# Side-chain replacements in a minibinder for a fibronectin type-III domain-containing protein

The starting design was a helical minibinder of 94 residues, placed against a fibronectin type-III domain-containing protein, possibly just one domain of it.

Target sequence: MSVLFTDTMTVYNYHRDPDTEKEIWLRSVVKGVQWSHNKTEVTTSGNVQTESKVESITIDFQRSHGNKPYLPPTEFAKLPEEEAKAYWTLNAKAGQDVMVLGESDKEISRSYKLSDLQDDYQYAVTVTAVSDNRNRPRLKTIKAVGK

Starting binder sequence: SKKKIIKLFFDEVDKVFDEIDEEPDMSPVEIIKFVVKRMKKFAKKMYKKGLIDDDIEEETFEYLDLFYERFSDKNPSKKELKEAIKKVIEEIFQ

In silico complex, binder last:
Amino acid sequence: MSVLFTDTMTVYNYHRDPDTEKEIWLRSVVKGVQWSHNKTEVTTSGNVQTESKVESITIDFQRSHGNKPYLPPTEFAKLPEEEAKAYWTLNAKAGQDVMVLGESDKEISRSYKLSDLQDDYQYAVTVTAVSDNRNRPRLKTIKAVGK
Amino acid sequence: SKKKIIKLFFDEVDKVFDEIDEEPDMSPVEIIKFVVKRMKKFAKKMYKKGLIDDDIEEETFEYLDLFYERFSDKNPSKKELKEAIKKVIEEIFQ
Repeated sequence: MSVLFTDTMTVYNYHRDPDTEKEIWLRSVVKGVQWSHNKTEVTTSGNVQTESKVESITIDFQRSHGNKPYLPPTEFAKLPEEEAKAYWTLNAKAGQDVMVLGESDKEISRSYKLSDLQDDYQYAVTVTAVSDNRNRPRLKTIKAVGK
Repeated sequence: SKKKIIKLFFDEVDKVFDEIDEEPDMSPVEIIKFVVKRMKKFAKKMYKKGLIDDDIEEETFEYLDLFYERFSDKNPSKKELKEAIKKVIEEIFQ
């Protein structure tokens, strides 16, 4: 077991079925991550520095953690809903994908929306950036930032 | 060989923690920063000696940054940090 990738998260992936156009959020538990509560300094013009609090998540792909296979967002979006359930993704489009620290059994529905999820969990963040670093010999990871 | 390289890294960890033990009143964050800085310097040295390649050096830097992120907002003991960094080294060369 890794000393660095000891966290579990739950990912909620926006999905619109390409045939039926039905929209849902698909839930996947993802093990073998490092969830860090980081500060990120943002430099603006005129020497004004603004600190923003973001969450930094690194997902380990070097070792097996028993997770569903990951697909890039564009490939995930092409699948019918029933096939997409077998995968997970990280899409940085505003307001679409959400990461929750820990294992959540909540399902997004008419009666339980993303806003309810984000109200119920202290660390439930929208994905804002993704770096896919799996194409290298070692330390195959994906890094995600969430707000 | 992997075992030989791991031993060299472990020897450097031991040296670094011996130095930390001689510096009174280092905070956990200061200890973590010192360890990361020294082990990065050591990885550069190993690369320059041809004992590791540039991919392993780069990966070592990233593992050390993840080590910092993992422990920087916790209150780990020196013993916990020493054990953790040695395990990180093993993960690099797995």

All structures and binding effects described here are computed predictions, not experimental findings.

The binder faced the target with its third and fourth helices. On helix 3, E59 and E62 formed salt bridges with the target's loop residues R138 and R136, while Y63 lay against target L4 and L139. Binder L66 rested on target F5 and T58, with a backbone hydrogen bond to Q34, and binder R70 hydrogen-bonded to target T6. On helix 4, K87 and V88 met target V3 and L4, and E91 engaged target S2, V3 and R63.

Each step applied binder replacements to the working design, the best found up to that point, and was compared with it.

## 1. F10N/D21A/E69D/K87Q

The model suggested that F10N/D21A/E69D/K87Q raised affinity for the target. On helix 3, E69 had only grazed the target, whereas the shorter D69 formed a salt bridge with target K39. Q87 kept the contact with target V3, and binder R70 gained a hydrogen bond to the V3 backbone. Positions 10 and 21, on helix 1, had no lasting target contact. The new charge pair may have helped, though no replacement was tested alone. All four entered the working design.

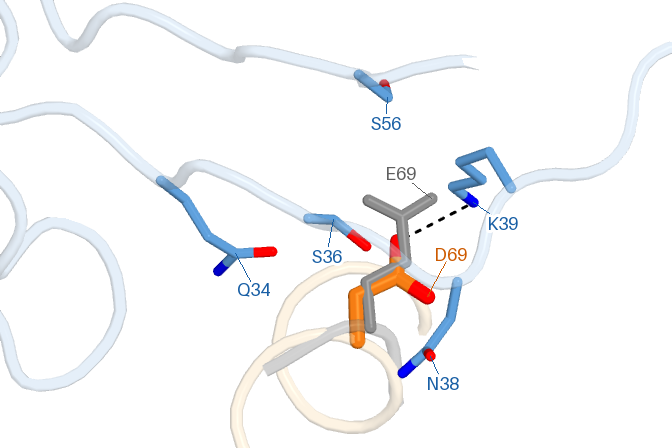
E69D near target Q34, S36, N38 and K39, with the old side chain gray, the new one orange and target residues blue. Throughout, dashed lines are the polar contacts of just the one model drawn; the text goes by what most predictions agree on, which may be fewer bonds.

## 2. E59S/E62W/Q87L/E91A

There was reason to expect that E59S/E62W/Q87L/E91A made binding much weaker. S59 and W62 still touched the target's arginine-bearing loop, but the salt bridges to R138, R136 and K143 from these positions vanished. A91 gave up its polar bonds to target S2, V3 and R63. New contacts from L87 and A91 to target M1, and a bridge from binder D55 to target R138, apparently could not offset the removal of three carboxylates. The set was discarded.

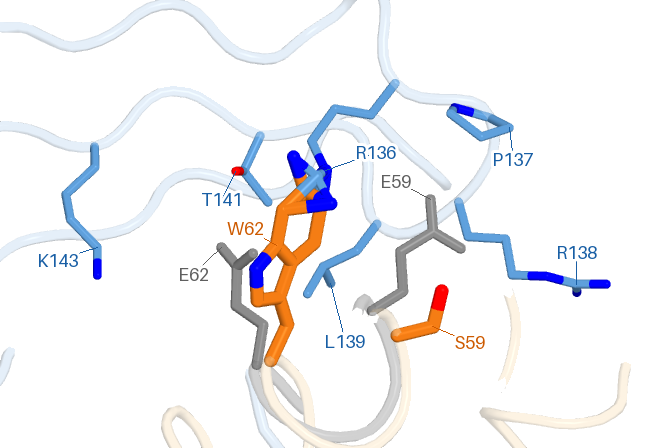
E62W and E59S beside target R136, R138, L139 and K143.

## 3. R70Y

R70Y gave essentially no change in predicted binding. The tyrosine on helix 3 kept a hydrogen bond to target T6 and lay against L4, T6 and Q34, but lost the bond to the V3 backbone. Binder I92 also lost its backbone bond to target R138. Added packing may have balanced these losses, and R70 stayed.

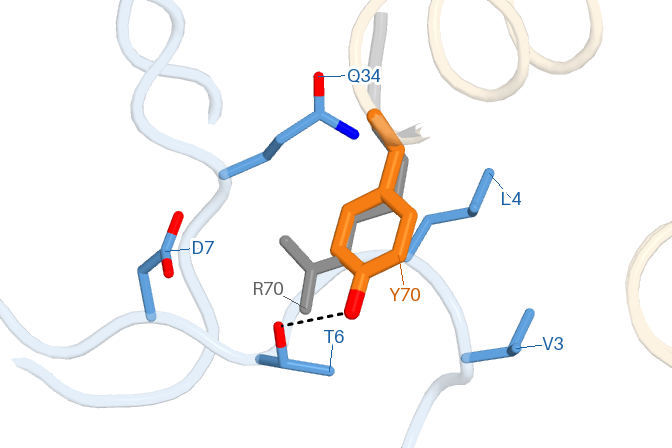
R70Y among target V3, L4, T6 and Q34.

## 4. I56V

I56V was predicted to leave affinity about as it was. The helix 3 isoleucine had leaned on target R138, which the smaller valine hardly reached. That contact therefore seemed to contribute little. The working design kept I56.

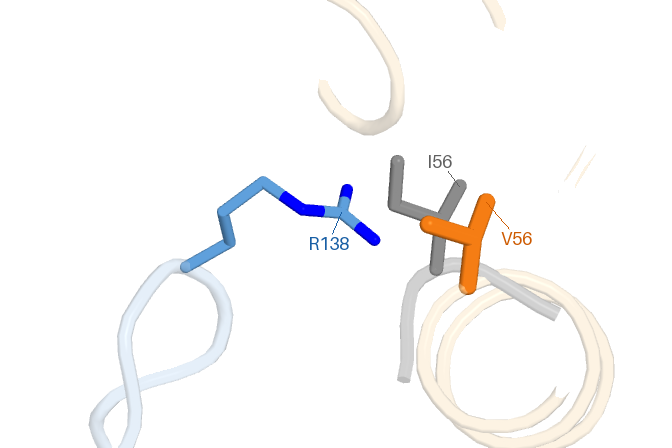
I56V next to target R138.

## 5. E59H

The modelled interface after E59H was plausibly less stable. Histidine still lay against target R138 and L139 but could not supply glutamate's negative charge. Although binder D55 took up a salt bridge with R138, the bridge from position 59 and the I92 backbone bond were gone. This single replacement, which was rejected, suggested that an acid at 59 offered more than packing did.

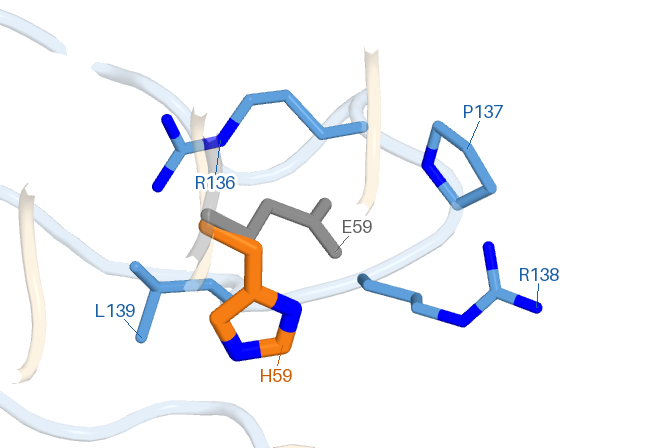
E59H facing target R138 and L139.

## 6. I56S/E62L/L66Y/E91Q

The model suggested that I56S/E62L/L66Y/E91Q left affinity far lower. S56 hydrogen-bonded to target R138, and Y66 extended to target L139 and T141. However, L62 lost the salt bridges to target R136 and K143, and Q91 lost both the R63 bridge and the V3 backbone bond. The missing charges were a possible cause, though the bulk of Y66 could also have mattered. Nothing was carried forward.

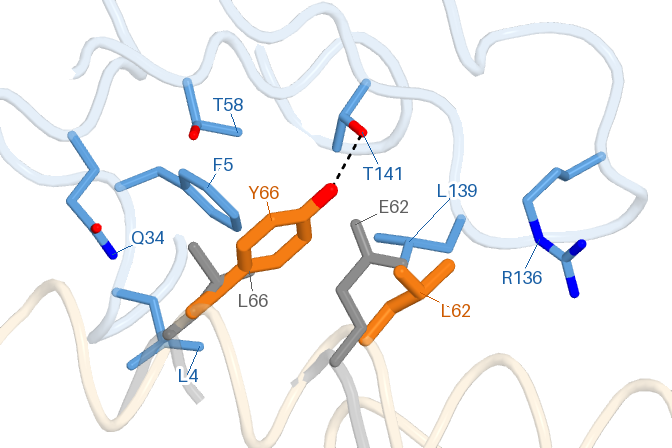
L66Y and E62L near target F5, T58, R136, L139 and T141.

## 7. E62P/Q87T/E91K/I92L

Much weaker binding was expected from E62P/Q87T/E91K/I92L. Proline, which tends to disrupt helices, removed the salt bridges at position 62, and binder E59 lost its bridge to target R138. K91 put a positive charge close to target R63. T87 and L92 preserved their predecessors' contacts, so suspicion fell mainly on the proline and the charge reversal. The set was dropped.

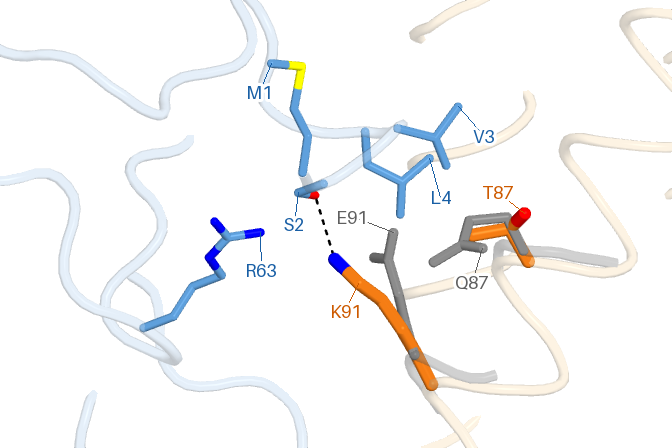
E91K and Q87T beside target S2, V3 and R63.

## 8. E59D/L66T

E59D/L66T gave a much worse binder in the prediction. D59 retained the charge but paired with target R136 instead of R138, while binder E62 lost its own R136 bridge. The smaller, more polar T66 touched target L4, F5 and Q34 but no longer T58. Side-chain reach may have mattered at either position, and neither replacement was kept.

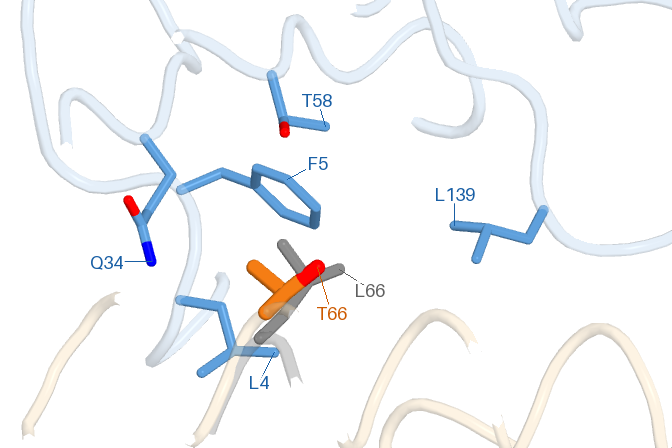
L66T among target L4, F5, Q34 and T58.

## 9. I56W/L66Y

I56W/L66Y was computed to weaken affinity. W56 lay on target R138 as isoleucine had, and Y66 kept leucine's contacts while adding target K143. Elsewhere, binder E91 traded its salt bridge with target R63 for a backbone bond, and I92 lost its bond to R138. The rings may have shifted how the binder sat, but the contacts gave no clear explanation. Both were rejected.

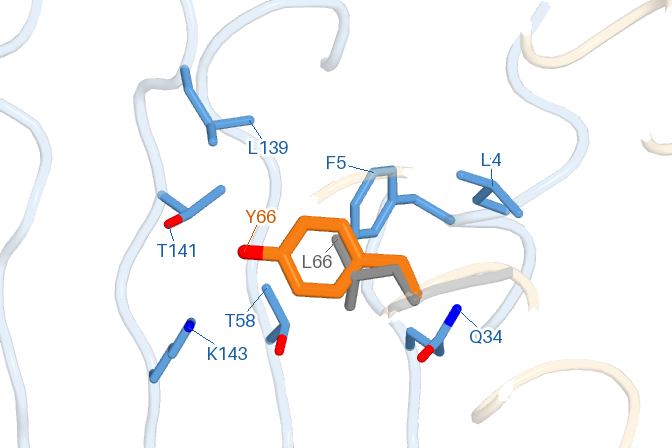
L66Y near target F5, Q34, T58 and K143.

## 10. L66K

After L66K, the predicted interface was plausibly far less stable. Lysine hydrogen-bonded to target T58 and touched Q34, but abandoned F5. Binder R70 gained a bridge to target D7 while losing its V3 bond, and the bridge from binder E91 to target R63 disappeared. Placing a charge where leucine had covered an aromatic side chain was probably costly. L66 remained.

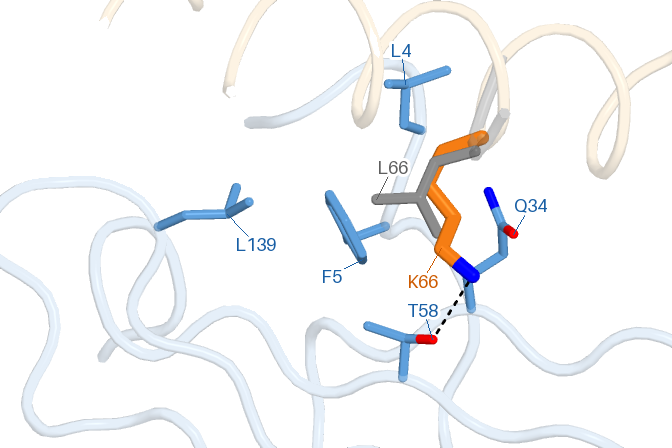
L66K beside target F5, Q34 and T58.

## 11. K3R

The model suggested that K3R left affinity roughly where it was. This helix 1 position made no sustained target contact with either side chain, and the charge was conserved. The working design was unchanged.

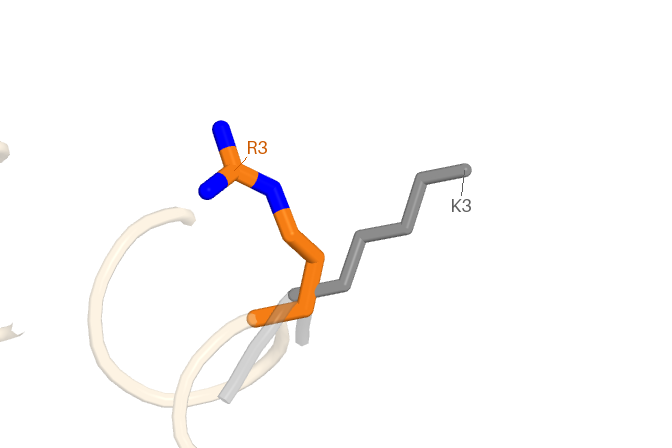
K3R, with no target residue close enough to be drawn.

## 12. I56R/E59L/F67H/R70Y

There was reason to expect far weaker binding with I56R/E59L/F67H/R70Y. R56 brought a positive charge near target R138 just as L59 removed the acid that had paired with it. H67 and Y70 lay against target L4, but the hydrogen bonds from position 70 were lost, and helix 4 gave up contacts with target S2, V3 and L4. Since R70Y alone had been neutral, the charge changes around R138 were plausible contributors. The set was discarded.

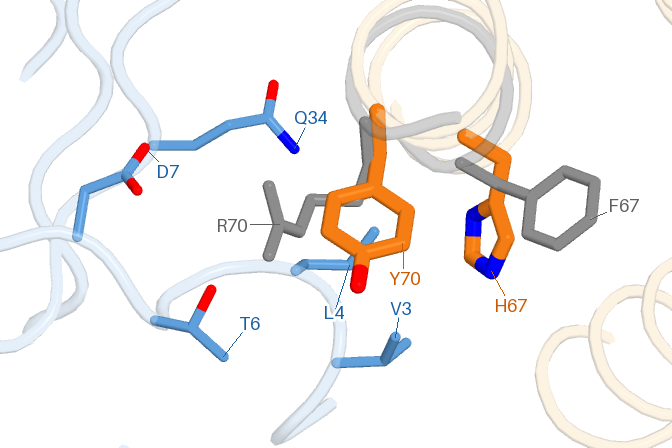
R70Y and F67H near target V3, L4 and T6.

## 13. Y63M/R70Q

Y63M/R70Q gave a better predicted binder. M63 kept tyrosine's contacts with target L4 and L139. Q70 preserved the hydrogen bonds to target T6 and the V3 backbone, and added packing against L4. Binder E91 exchanged its salt bridge with target R63 for a backbone bond, so that bridge appeared dispensable. Flexible methionine may have fitted better between the leucines, or compact glutamine may have suited the target's N-terminal segment; their effects were not separated. Both joined the working design.

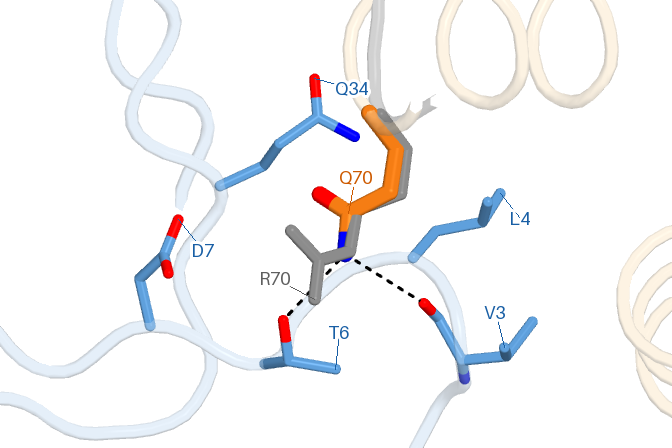
R70Q among target V3, L4 and T6.

## 14. L66I/D69N/Q70H/D73E

L66I/D69N/Q70H/D73E was predicted to weaken affinity greatly. I66, branched closer to the backbone than leucine, lost target T58 and the backbone bond to Q34. N69 lost the salt bridge to target K39, and H70 bonded to the target's L4 backbone in place of V3 and T6. Binder M63 also slipped off L4. New contacts between E73, in a binder loop, and target H37 apparently did not compensate. None was retained.

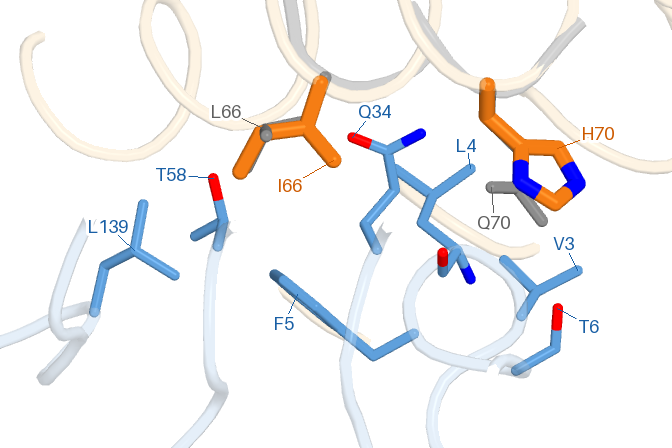
L66I and Q70H near target V3, L4, F5, T6, Q34 and T58.

## 15. S72K

The computed interface after S72K was plausibly more stable. Serine, late in helix 3, had hydrogen-bonded only to target N38. Lysine kept that bond and added bonds to target S36 and the H37 backbone, while binder D69 settled against S36. A longer side chain ending in a hydrogen-bond donor seemed well suited to this polar strand. K72 entered the working design.

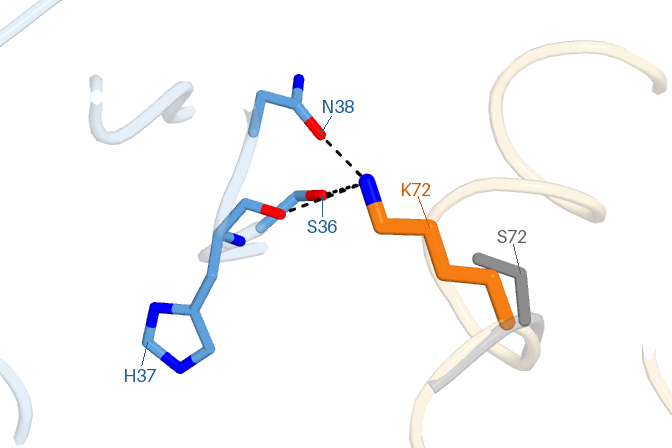
S72K beside target S36, H37 and N38.

## 16. I56T/E62Q/D73L/E91D

The model suggested that I56T/E62Q/D73L/E91D lowered affinity. Q62 hydrogen-bonded to target R136 but could form no salt bridge with it or K143. The shorter D91 lost target S2 and V3, keeping only the backbone bond with R63. T56 scarcely met target R138, while L73 gained contact with H37. Lost charge at 62 and lost reach at 91 were both reasonable explanations. The set was rejected.

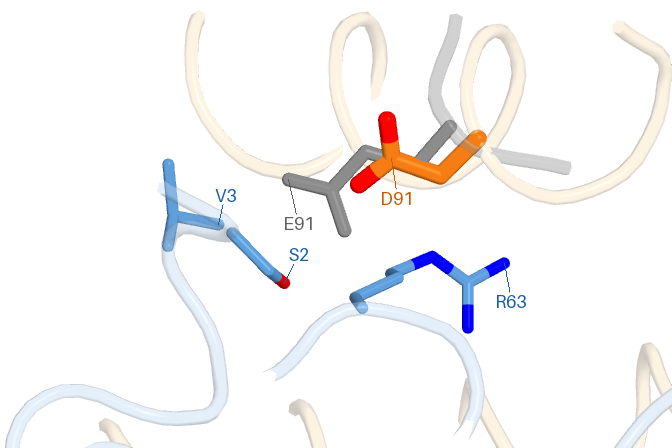
E91D near target S2, V3 and R63.

## 17. M63I/L66E

Binding was expected to be much weaker with M63I/L66E. I63 kept target L139 but lost L4. E66 still touched target F5 and formed a salt bridge with target R63, yet no longer packed against Q34 or T58. Binder D55 and I56 also came away from target R138. The new bridge seemed a poor exchange for a well-fitted hydrophobic centre, and neither replacement was kept.

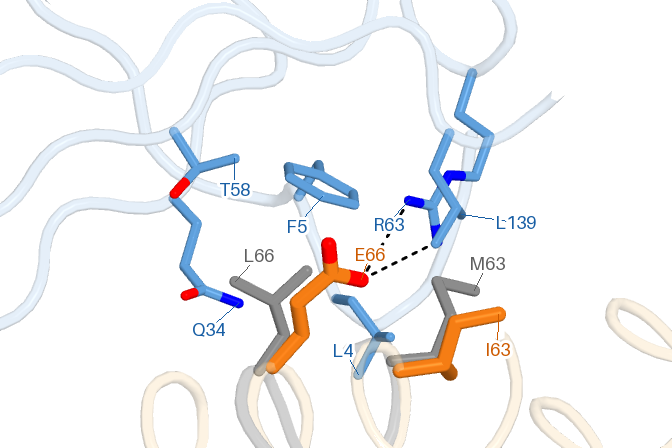
L66E and M63I among target L4, F5, T58, R63 and L139.

## The resulting design and what the target favors

The best design was the one from step 15, carrying F10N/D21A/Y63M/E69D/R70Q/S72K/K87Q. It was predicted to bind far better than the starting design, with a confidently modelled interface.

Final binder sequence: SKKKIIKLFNDEVDKVFDEIAEEPDMSPVEIIKFVVKRMKKFAKKMYKKGLIDDDIEEETFEMLDLFYDQFKDKNPSKKELKEAIKQVIEEIFQ

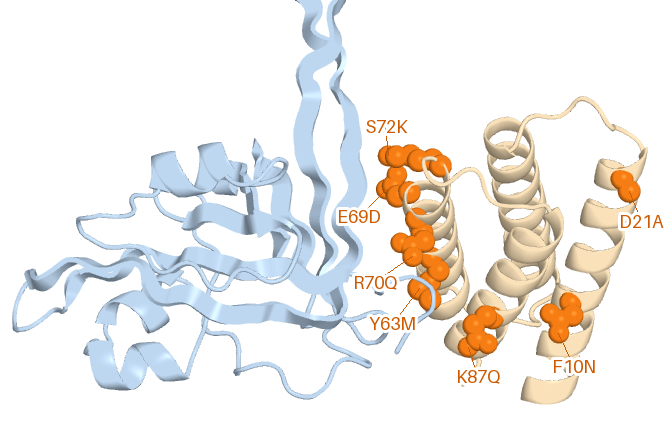
The final complex, with the target pale blue, the binder pale orange and side chains that differ from the start shown as orange spheres.

The predictions favored a hydrophobic centre on helix 3 with polar contacts on either side. At the centre, binder M63 spanned target L4 and L139, and L66 covered target F5, Q34 and T58. Every variant that replaced L66 fared worse, although only lysine was tested alone.

On one side, the predictions favored glutamates at binder positions 59 and 62, facing target R138, R136 and K143. On the other, they favored a long hydrogen-bond donor, K72, along target S36 to N38. The target's N-terminal segment was well served by binder Q70 and by E91, whose reach to S2 and V3 seemed more important than its salt bridge. Position 70 also tolerated tyrosine, and position 56 tolerated valine.

The predictions argued against removing or shortening the interface glutamates, setting positive charges beside target R138 or R63, putting proline in helix 3, and placing charged or bulky side chains at position 66, even when these made new contacts.